Substitutions in a minibinder designed against an RND efflux transporter subunit

The site posed a problem of mixed chemistry: a helical binder had to cover strands and loops where hydrophobic side chains lay among charged groups and exposed backbone. Covering such a surface can bury hydrophobic area, but it can also take water from polar groups that then need new partners. The target was the membrane fusion protein (MFP) subunit of an RND family efflux transporter from Prosthecochloris, possibly only one domain of it. All complex structures were predicted, and all outcomes were computed from them rather than measured.

Target sequence: MTYRMLVILMPLMLAVGGCHSGGPEPERVDRELVTVEVQRLVEAVAATDPNGRAMVGVPSDAVFMKGQLEGVQVSGTDNVVAVRWIRTGRRYGDIVEVLSGLEAGEKVIAPYDAAVREGYKVIVKQ

Starting binder sequence: QSKEQEEYVNEVIEQIKTSDMSEASFESLVELGRDYISDEEDYRNFVMTTTSYFIESKELRKKLQQ

Predicted starting complex, target first:
């Protein structure tokens, strides 16, 4: 059994144990979703750094700090925001290398927007 | 290496205690721990310890909301 299975089972056991919080009636996931406009929704790109190494990059203004943790606001396929914790590498102009925590093709909010909370839906400001 | 690992573990625990962390955010921190913790036994202990803190924090915050 892998550590990923333990982590997954742990949160699942919490959700199952609190079936009123995740059950069919007490919380309908169709309650009003907060929708916010963000300046940009930027896809993390696979690139090559100046030394020829493969890298994943995001706009440097997408990265925020909380304590010593570095994070980005990701938007999933359902346009719902989640915080993703990452490890950054070198900065190449307006792009910062993501060493881990994010894959190419994932979308991040840029710039970081403190008014945007996890669970909000996002649309790009036109 | 060992100092970087210890600092990461402590920071994760601190964030669990001081913020209302979502399950997705917590899972992200656990997965990122693979970068800081190369020893498999240390990683397993990290996951078990932080998961215990996360559950306790969620239960406490739920009680304080009542």
């Amino acid at each position: 059994m892998t550590y990923r299975m333990l982590v997954i089972l742990m949160p699942l056991m919490l959700a199952v144990g609190g079936c009123h919080s995740g059950g069919p009636e007490p919380e309908r996931v169709d309650r009003e979703l907060v929708t916010v406009e963000v300046q940009r929704l930027v896809e993390a790109v696979a690139a090559t750094d100046p030394n020829g190494r493969a890298m994943v990059g995001v706009p440097s203004d997408a990265v925020f700090m909380k304590g010593q943790l570095e994070g980005v606001q990701v938007s999933g396929t359902d346009n719902v925001v989640a915080v993703r914790w990452i490890r950054t590498g070198r900065r190449y102009g307006d792009i910062v290398e993501v060493l881990s925590g994010l894959e190419a093709g994932e979308k991040v909010i840029a710039p970081y927007d403190a008014a945007v909370r996890e669970g909000y839906k996002v649309i790009v400001k036109q | 290496q060992s100092k970087e690992q210890e600092e990461y573990v402590n920071e994760v625990i601190e964030q669990i205690k001081t913020s209302d962390m979502s399950e997705a955010s917590f899972e992200s921190l656990v997965e990122l721990g693979r970068d800081y913790i190369s020893d498999e036994e240390d990683y397993r202990n990290f996951v078990m310890t932080t998961t215990s803190y996360f559950i306790e924090s969620k239960e406490l915050r739920k009680k304080l909301q009542q």

The binder had 66 residues. In the starting model, its first helix lay against target Lys66, Gln68 and Leu69 and also reached Arg87. Its second helix ran along target Arg84 to Arg87 and Ser100, and the loop between these helices met target Glu118. Every substitution was made in the binder, and each variant was built on and compared with the baseline, the best design up to that point.

(1) Ala24 to Ser scored above the starting design. Ala24, in the second helix, had made no persistent contact, whereas the serine grazed target Ala82 and Glu118, and the binder shifted on the target. A small hydroxyl group may have suited a position near a carboxylate, although such light contacts explained little by themselves. This variant became the baseline.

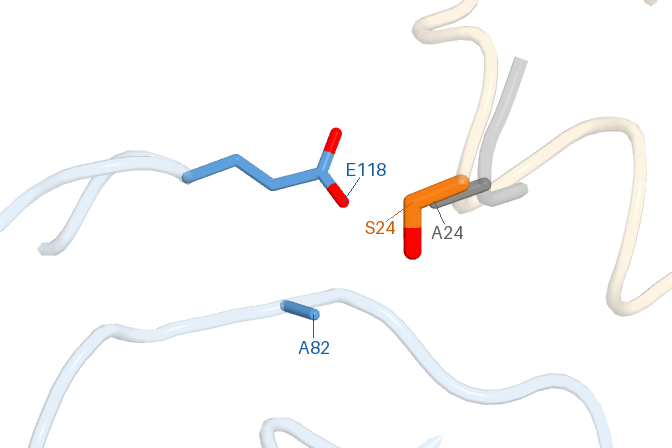
Ala24 to Ser beside target Ala82 and Glu118, with the old side chain in gray, the new one in orange and target residues in blue. Here and below, any dashes link polar atoms that lie close in one sampled model; the discussion ignores those that don't recur across predictions.

(2) Tyr8 to Phe, Gln15 to Glu and Glu23 to Leu together were superior to the baseline by the score. In the first helix, Phe8 rested on target Leu69 as the tyrosine had. Gln15 had also lain on Leu69, but Glu15 packed against target Lys66 and Trp85 and formed a salt bridge with the lysine. In the second helix, Leu23 brushed target Met13, where the glutamate had no lasting contact. The binder moved, gaining hydrogen bonds from Glu7 to target Gln68, from the Ser22 backbone to target Glu118, and from Ser25 to the target Val83 backbone. Binder Glu4 lost its salt bridge with Arg87, and Leu32 left target Ser100. The new charge pair plausibly helped, but no substitution could be credited alone. All three were carried forward.

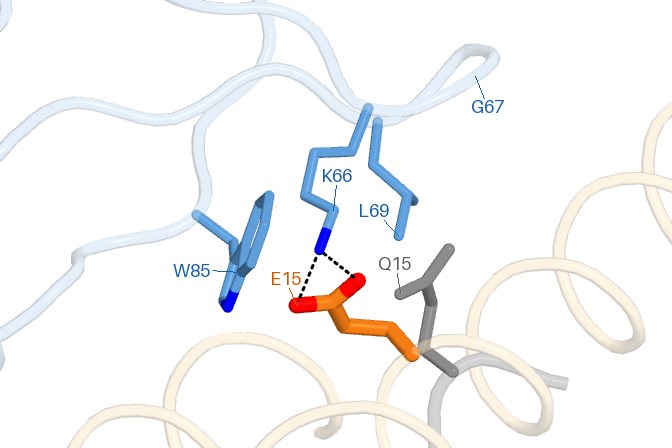
Gln15 to Glu, shown with target Lys66, Gly67, Leu69 and Trp85.

(3) Ser28 to Ile scored far below the baseline. The serine, in the second helix, had formed a hydrogen bond with the backbone of target Trp85; with isoleucine, no reliable bound arrangement was predicted. A branched hydrocarbon side chain cannot make that bond and may have crowded the strand. Ser28 was retained.

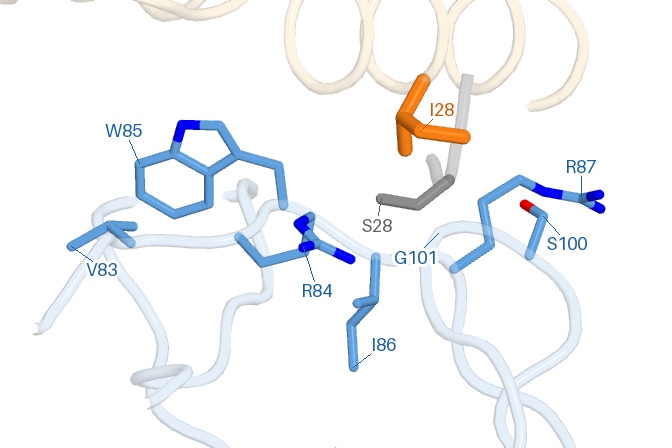
Ser28 to Ile, with target Val83 to Arg87, Ser100 and Gly101.

(4) With Leu29 to Phe, the score was essentially unchanged. Both side chains packed from the second helix against target Leu69 and Trp85, so this hydrophobic patch apparently accommodated a ring without rewarding it. A new contact between binder Arg34 and target Tyr3 brought no evident benefit, and the baseline stood.

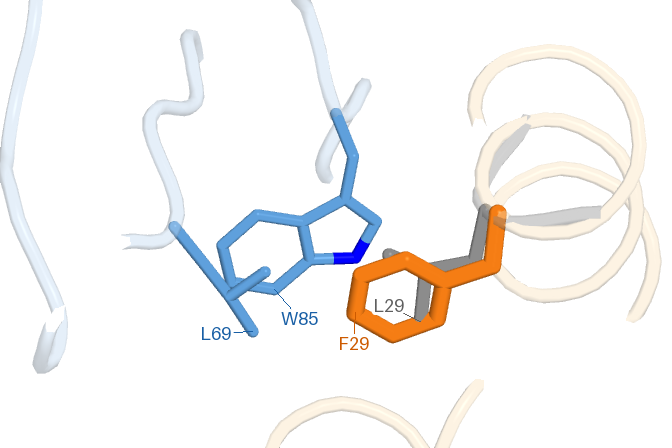
Leu29 to Phe near target Leu69 and Trp85, with the old binder superimposed on the new pose.

(5) Asn45 to Ser, Glu56 to Ile and Leu60 to Ile were jointly inferior by the score. None of these third-helix positions held a steady target contact before or after, and the only addition was binder Glu15 packing on target Leu69. The contacts did not explain the decline, and the substitutions were discarded.

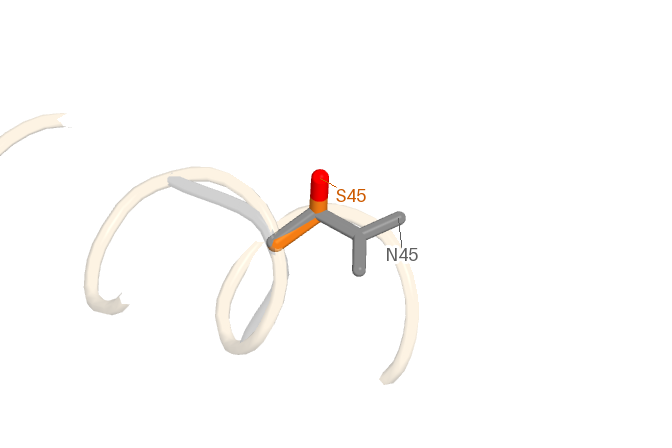
Asn45 to Ser, with the old binder superimposed on the new pose and no target residue close enough to be drawn.

(6) Ser22 to Gly scored about level with the baseline. This loop serine had bonded to target Glu118 through both its side chain and its backbone. Glycine preserved the backbone hydrogen bond in a shifted pose, suggesting that the hydroxyl was dispensable. With no gain, the serine stayed.

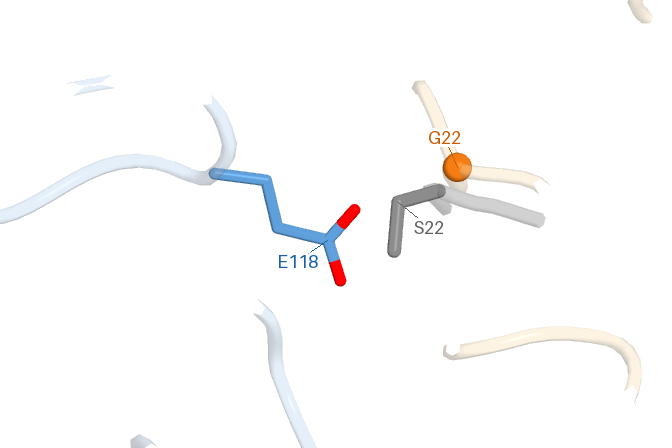
Ser22 to Gly, shown with target Glu118.

(7) Leu29 to Val made no appreciable difference to the score. The shorter side chain kept its contact with target Trp85 but no longer reached Leu69, and the binder repositioned. Taken with the phenylalanine result, this suggested that the position accepted hydrophobic residues of several sizes. The valine was not adopted.

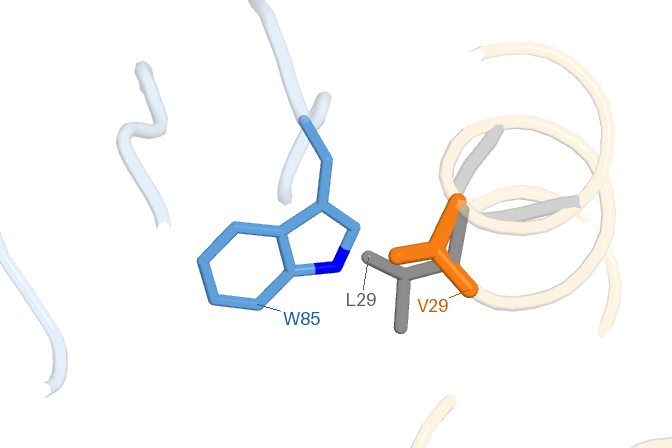
Ser-free close-up of Leu29 to Val beside target Trp85, with the old binder superimposed on the new pose.

(8) Glu11 to Ile was far inferior to the baseline by the score. From the first helix, the glutamate had lain across target Gly67, Gln68 and Leu69 and formed a hydrogen bond with the Gln68 backbone. Isoleucine touched only Gln68 and Leu69 and could not supply the bond. As the pose changed, binder Glu7 also lost its bond to Gln68, while Glu15 reached Leu69. The target loop seemed to need a polar partner that hydrophobic packing could not replace, and Glu11 was kept.

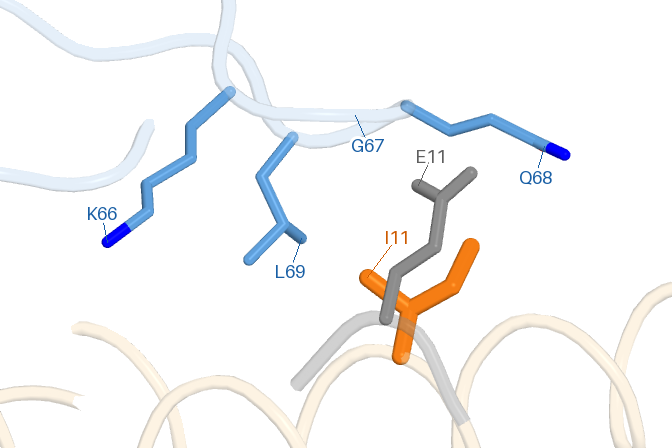
Glu11 to Ile, with target Lys66, Gly67, Gln68 and Leu69.

(9) The combination of Glu7 to Asp, Glu11 to Lys and Leu23 to Arg scored far below the baseline. The shorter Asp7 lost the hydrogen bond to target Gln68, and Arg23 lost the faint contact with target Met13. Lys11 still lay on Gln68 and Leu69, but without the backbone bond or the Gly67 contact. In the altered pose, the backbone bond from binder Ser22 to Glu118 disappeared, as did the links from Ser25 to Val83 and Leu32 to Arg87. New contacts from binder Glu4 to Arg87, Glu15 to Leu69 and Ser19 to Lys66 did not compensate. Position 11 was a likely contributor, though not isolated here, and the set was rejected.

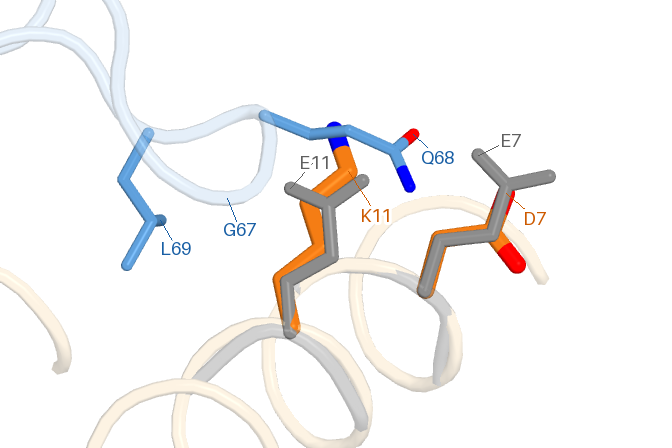
Glu11 to Lys and Glu7 to Asp near target Gly67, Gln68 and Leu69, with the old binder superimposed on the new pose.

(10) Glu7 to Arg left the score much as it was. Arginine packed against target Gln68 in place of the glutamate's hydrogen bond, with some movement of the binder. Since even charge reversal was tolerated, that bond probably contributed little. The baseline was unchanged.

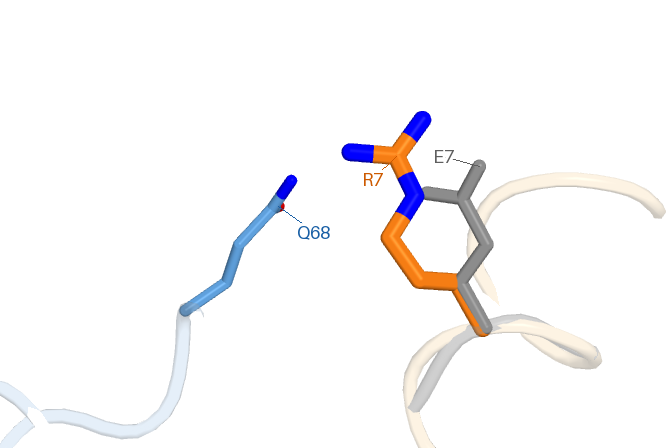
Glu7 to Arg beside target Gln68, with the old binder superimposed on the new pose.

(11) Gln1 to Met, Glu15 to Arg and Glu56 to Leu gave a variant far inferior by the score. Positions 1 and 56 had no stable target contact in either form. Arg15 packed on target Lys66, Leu69 and Trp85, but the salt bridge was gone, the pose moved, and binder Glu11 lost its bond to the Gln68 backbone. Placing a positive charge beside Lys66 was the likeliest cause, although the other substitutions could not be excluded. None was kept.

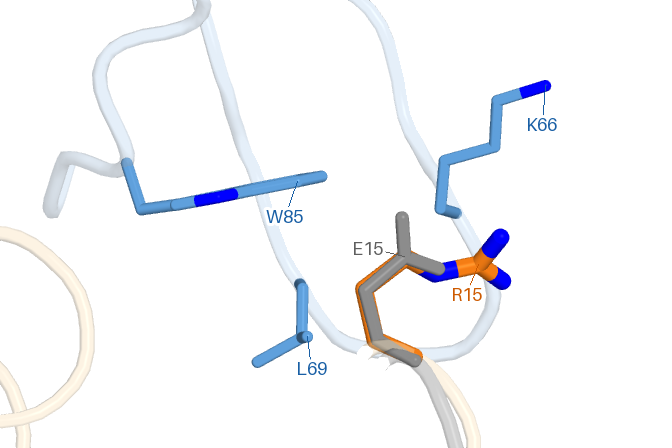
Glu15 to Arg with target Lys66, Leu69 and Trp85, the old binder being superimposed on the new pose.

(12) Glu11 to Gln, Ser28 to Tyr and Ile55 to Val, made together, scored far below the baseline. Gln11 reproduced the glutamate's contacts, including the backbone hydrogen bond, and position 55 in the third helix remained without a regular partner. Tyr28 lay against target Arg84 and gave up the bond to the Trp85 backbone; the binder shifted, and Glu15 met Leu69. The earlier isoleucine result pointed to position 28, but a cost from removing the charge at position 11 remained possible. The variant was set aside.

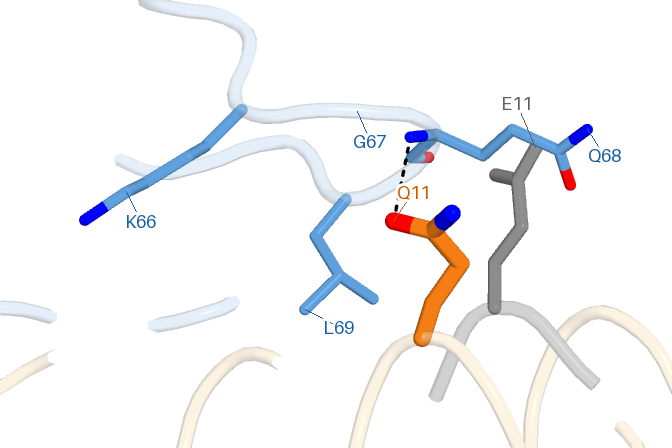
Glu11 to Gln, shown with target Lys66, Gly67, Gln68 and Leu69.

(13) Glu7 to Tyr was neither superior nor inferior by the score. Like arginine, tyrosine exchanged the hydrogen bond with target Gln68 for packing against it. The pose adjusted, and binder Glu15 touched Leu69. Position 7 again appeared permissive, and the glutamate remained.

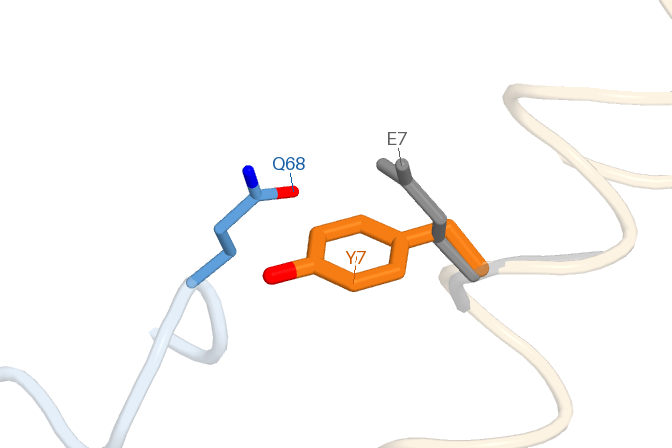
Glu7 to Tyr beside target Gln68, with the old binder superimposed on the new pose.

(14) Leu23 to Thr, Leu29 to Gly and Tyr36 to Phe scored far below the baseline as a group. The original second-helix residues had respectively skimmed target Met13, packed on Leu69 and Trp85, and rested against Arg87. The variant could not be placed on the target with confidence. Glycine removes the hydrophobic side chain that leucine, phenylalanine and valine all provided, and it tends to destabilize helices, making it a plausible but unproven cause. All three were dropped.

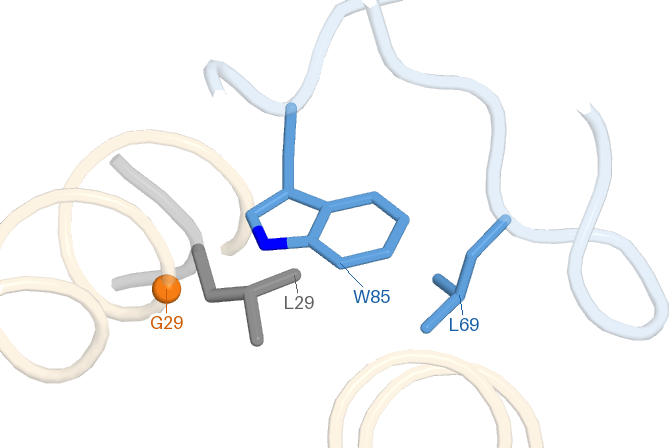
Leu29 to Gly near target Leu69 and Trp85, with the variant superimposed on the earlier design's pose.

(15) Glu11 to Tyr scored below the baseline. Tyrosine covered target Gly67, Gln68 and Leu69 as the glutamate had, but made no bond to the Gln68 backbone. Binder Glu7 also lost its bond to Gln68, and Glu15 gained contact with Leu69. The penalty was smaller than with isoleucine, perhaps because more of the loop stayed covered. Glu11 was again retained.

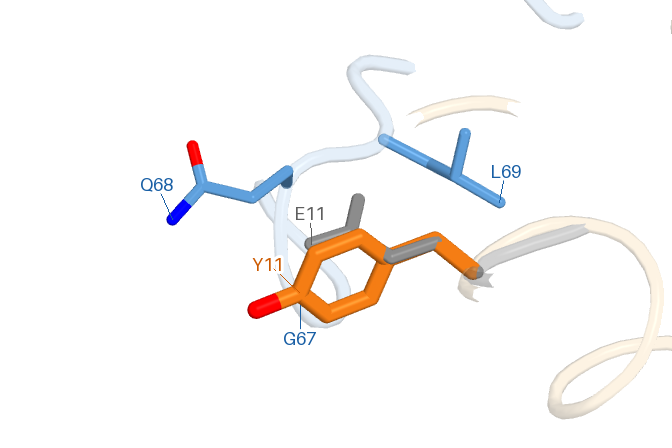
Glu11 to Tyr with target Gly67, Gln68 and Leu69, the old binder being superimposed on the new pose.

(16) For Asp42 to Glu, the score was comparable to that of the baseline. Neither acid engaged the target steadily from this third-helix position, consistent with a neutral exchange. Binder Leu23 picked up a contact with target Met10 to no apparent effect, and the substitution was not carried forward.

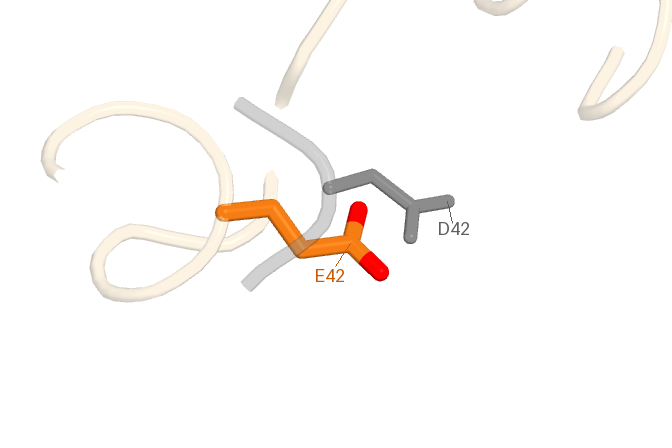
Asp42 to Glu, with no target residue near enough to be drawn.

(17) Glu7 to Gln scored on a par with the baseline. The amide maintained the hydrogen bond to target Gln68 and also packed against it. The negative charge thus seemed unnecessary, but removing it offered no advantage, so the baseline was kept.

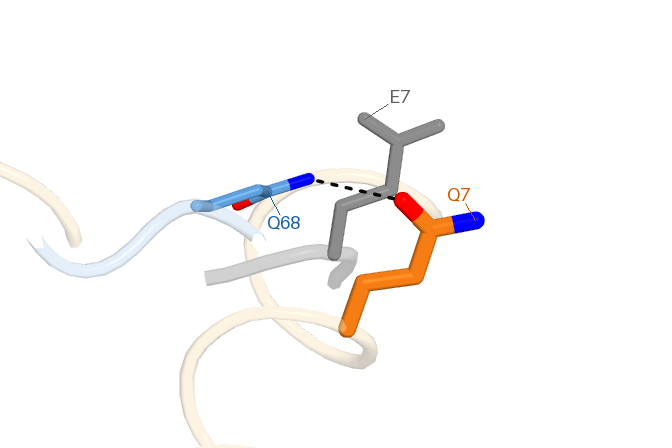
Glu7 to Gln, shown with target Gln68.

(18) Leu32 to Tyr proved far inferior by the score. The leucine, in the second helix, had packed against target Trp85, Ile86 and Arg87. Tyrosine touched all three and Leu69 as well, but the binder was displaced, with Glu7 losing its bond to Gln68 and Glu15 meeting Leu69. The larger, hydroxyl-bearing ring probably fitted poorly despite its wider reach. Leu32 stayed.

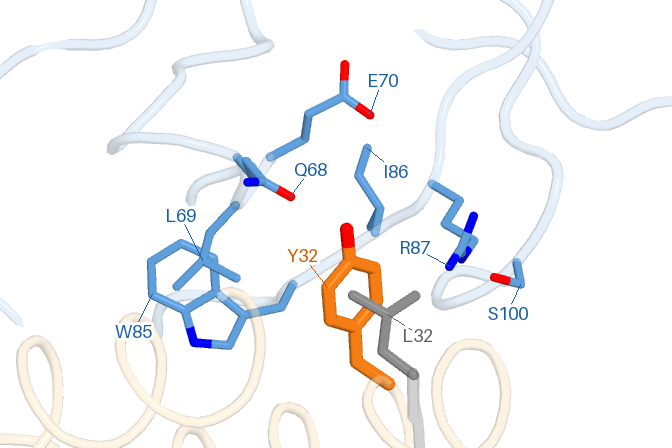
Leu32 to Tyr, with target Gln68 to Glu70, Trp85 to Arg87 and Ser100.

(19) Glu7 to Ser, Ser28 to Val and Asp35 to Gln together scored far below the baseline. Ser7 only grazed target Gln68. Val28 packed on target Trp85, Ile86, Arg87 and Ser100 but lacked the serine's backbone hydrogen bond. In the second helix, Asp35 had formed a salt bridge with Arg87 and a hydrogen bond with Ser100, whereas Gln35 merely brushed Arg87. The binder shifted: Ser22 lost both bonds to Glu118, Ser25 traded the Val83 backbone for that of Trp85, and Glu15 reached Leu69. Added packing apparently did not offset the lost polar interactions, though the three effects could not be separated. The variant was rejected.

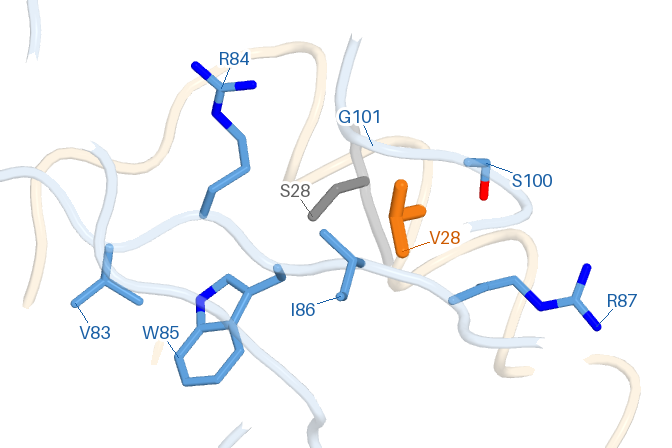
Ser28 to Val, shown with target Val83 to Arg87, Ser100 and Gly101.

The best design overall was variant 2, which carried Tyr8 to Phe, Gln15 to Glu, Glu23 to Leu and Ala24 to Ser. It scored far above the starting design, and its interface was predicted with confidence.

Final binder sequence: QSKEQEEFVNEVIEEIKTSDMSLSSFESLVELGRDYISDEEDYRNFVMTTTSYFIESKELRKKLQQ

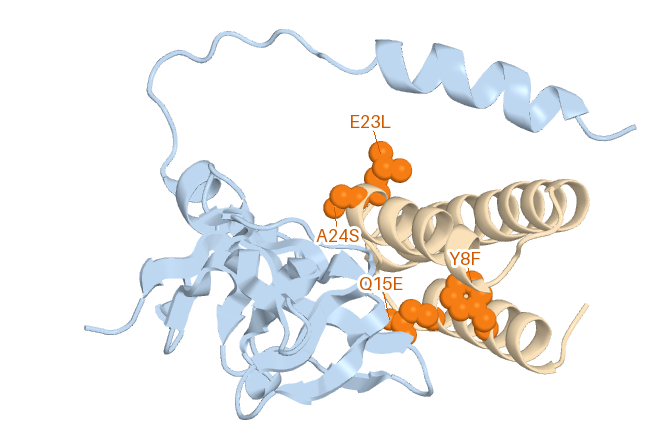
The whole final complex, with the target in pale blue, the binder in pale orange and side chains that differ from the start as orange spheres.

The predictions favored a hydrophobic center over target Leu69, Trp85 and Ile86, supplied by binder Phe8, Leu29 and Leu32. Position 29 accepted valine, leucine or phenylalanine, whereas position 32 did much better with leucine than with tyrosine. Binder Tyr36 on target Arg87 and Met48 on target Leu6 added packing, but neither was tested alone.

Around this center, the models favored polar side chains matched to the target's backbone and charges. The clearest cases were glutamate at binder position 11, bonding to the Gln68 backbone, and a small serine at position 28, bonding to the Trp85 backbone. Acids at positions 15 and 35 paired with target Lys66 and Arg87, although their support came only from combined substitutions. Binder Ser25 and the backbone at position 22 held target Val83 and Glu118, serine was preferred to alanine at position 24, and position 7 tolerated varied chemistry. The predictions argued against hydrophobic or bulky replacements at positions 11 and 28 and a tyrosine ring at 32, and, less directly, against positive charges at 11 or 15, loss of the acid at 35 and glycine at 29.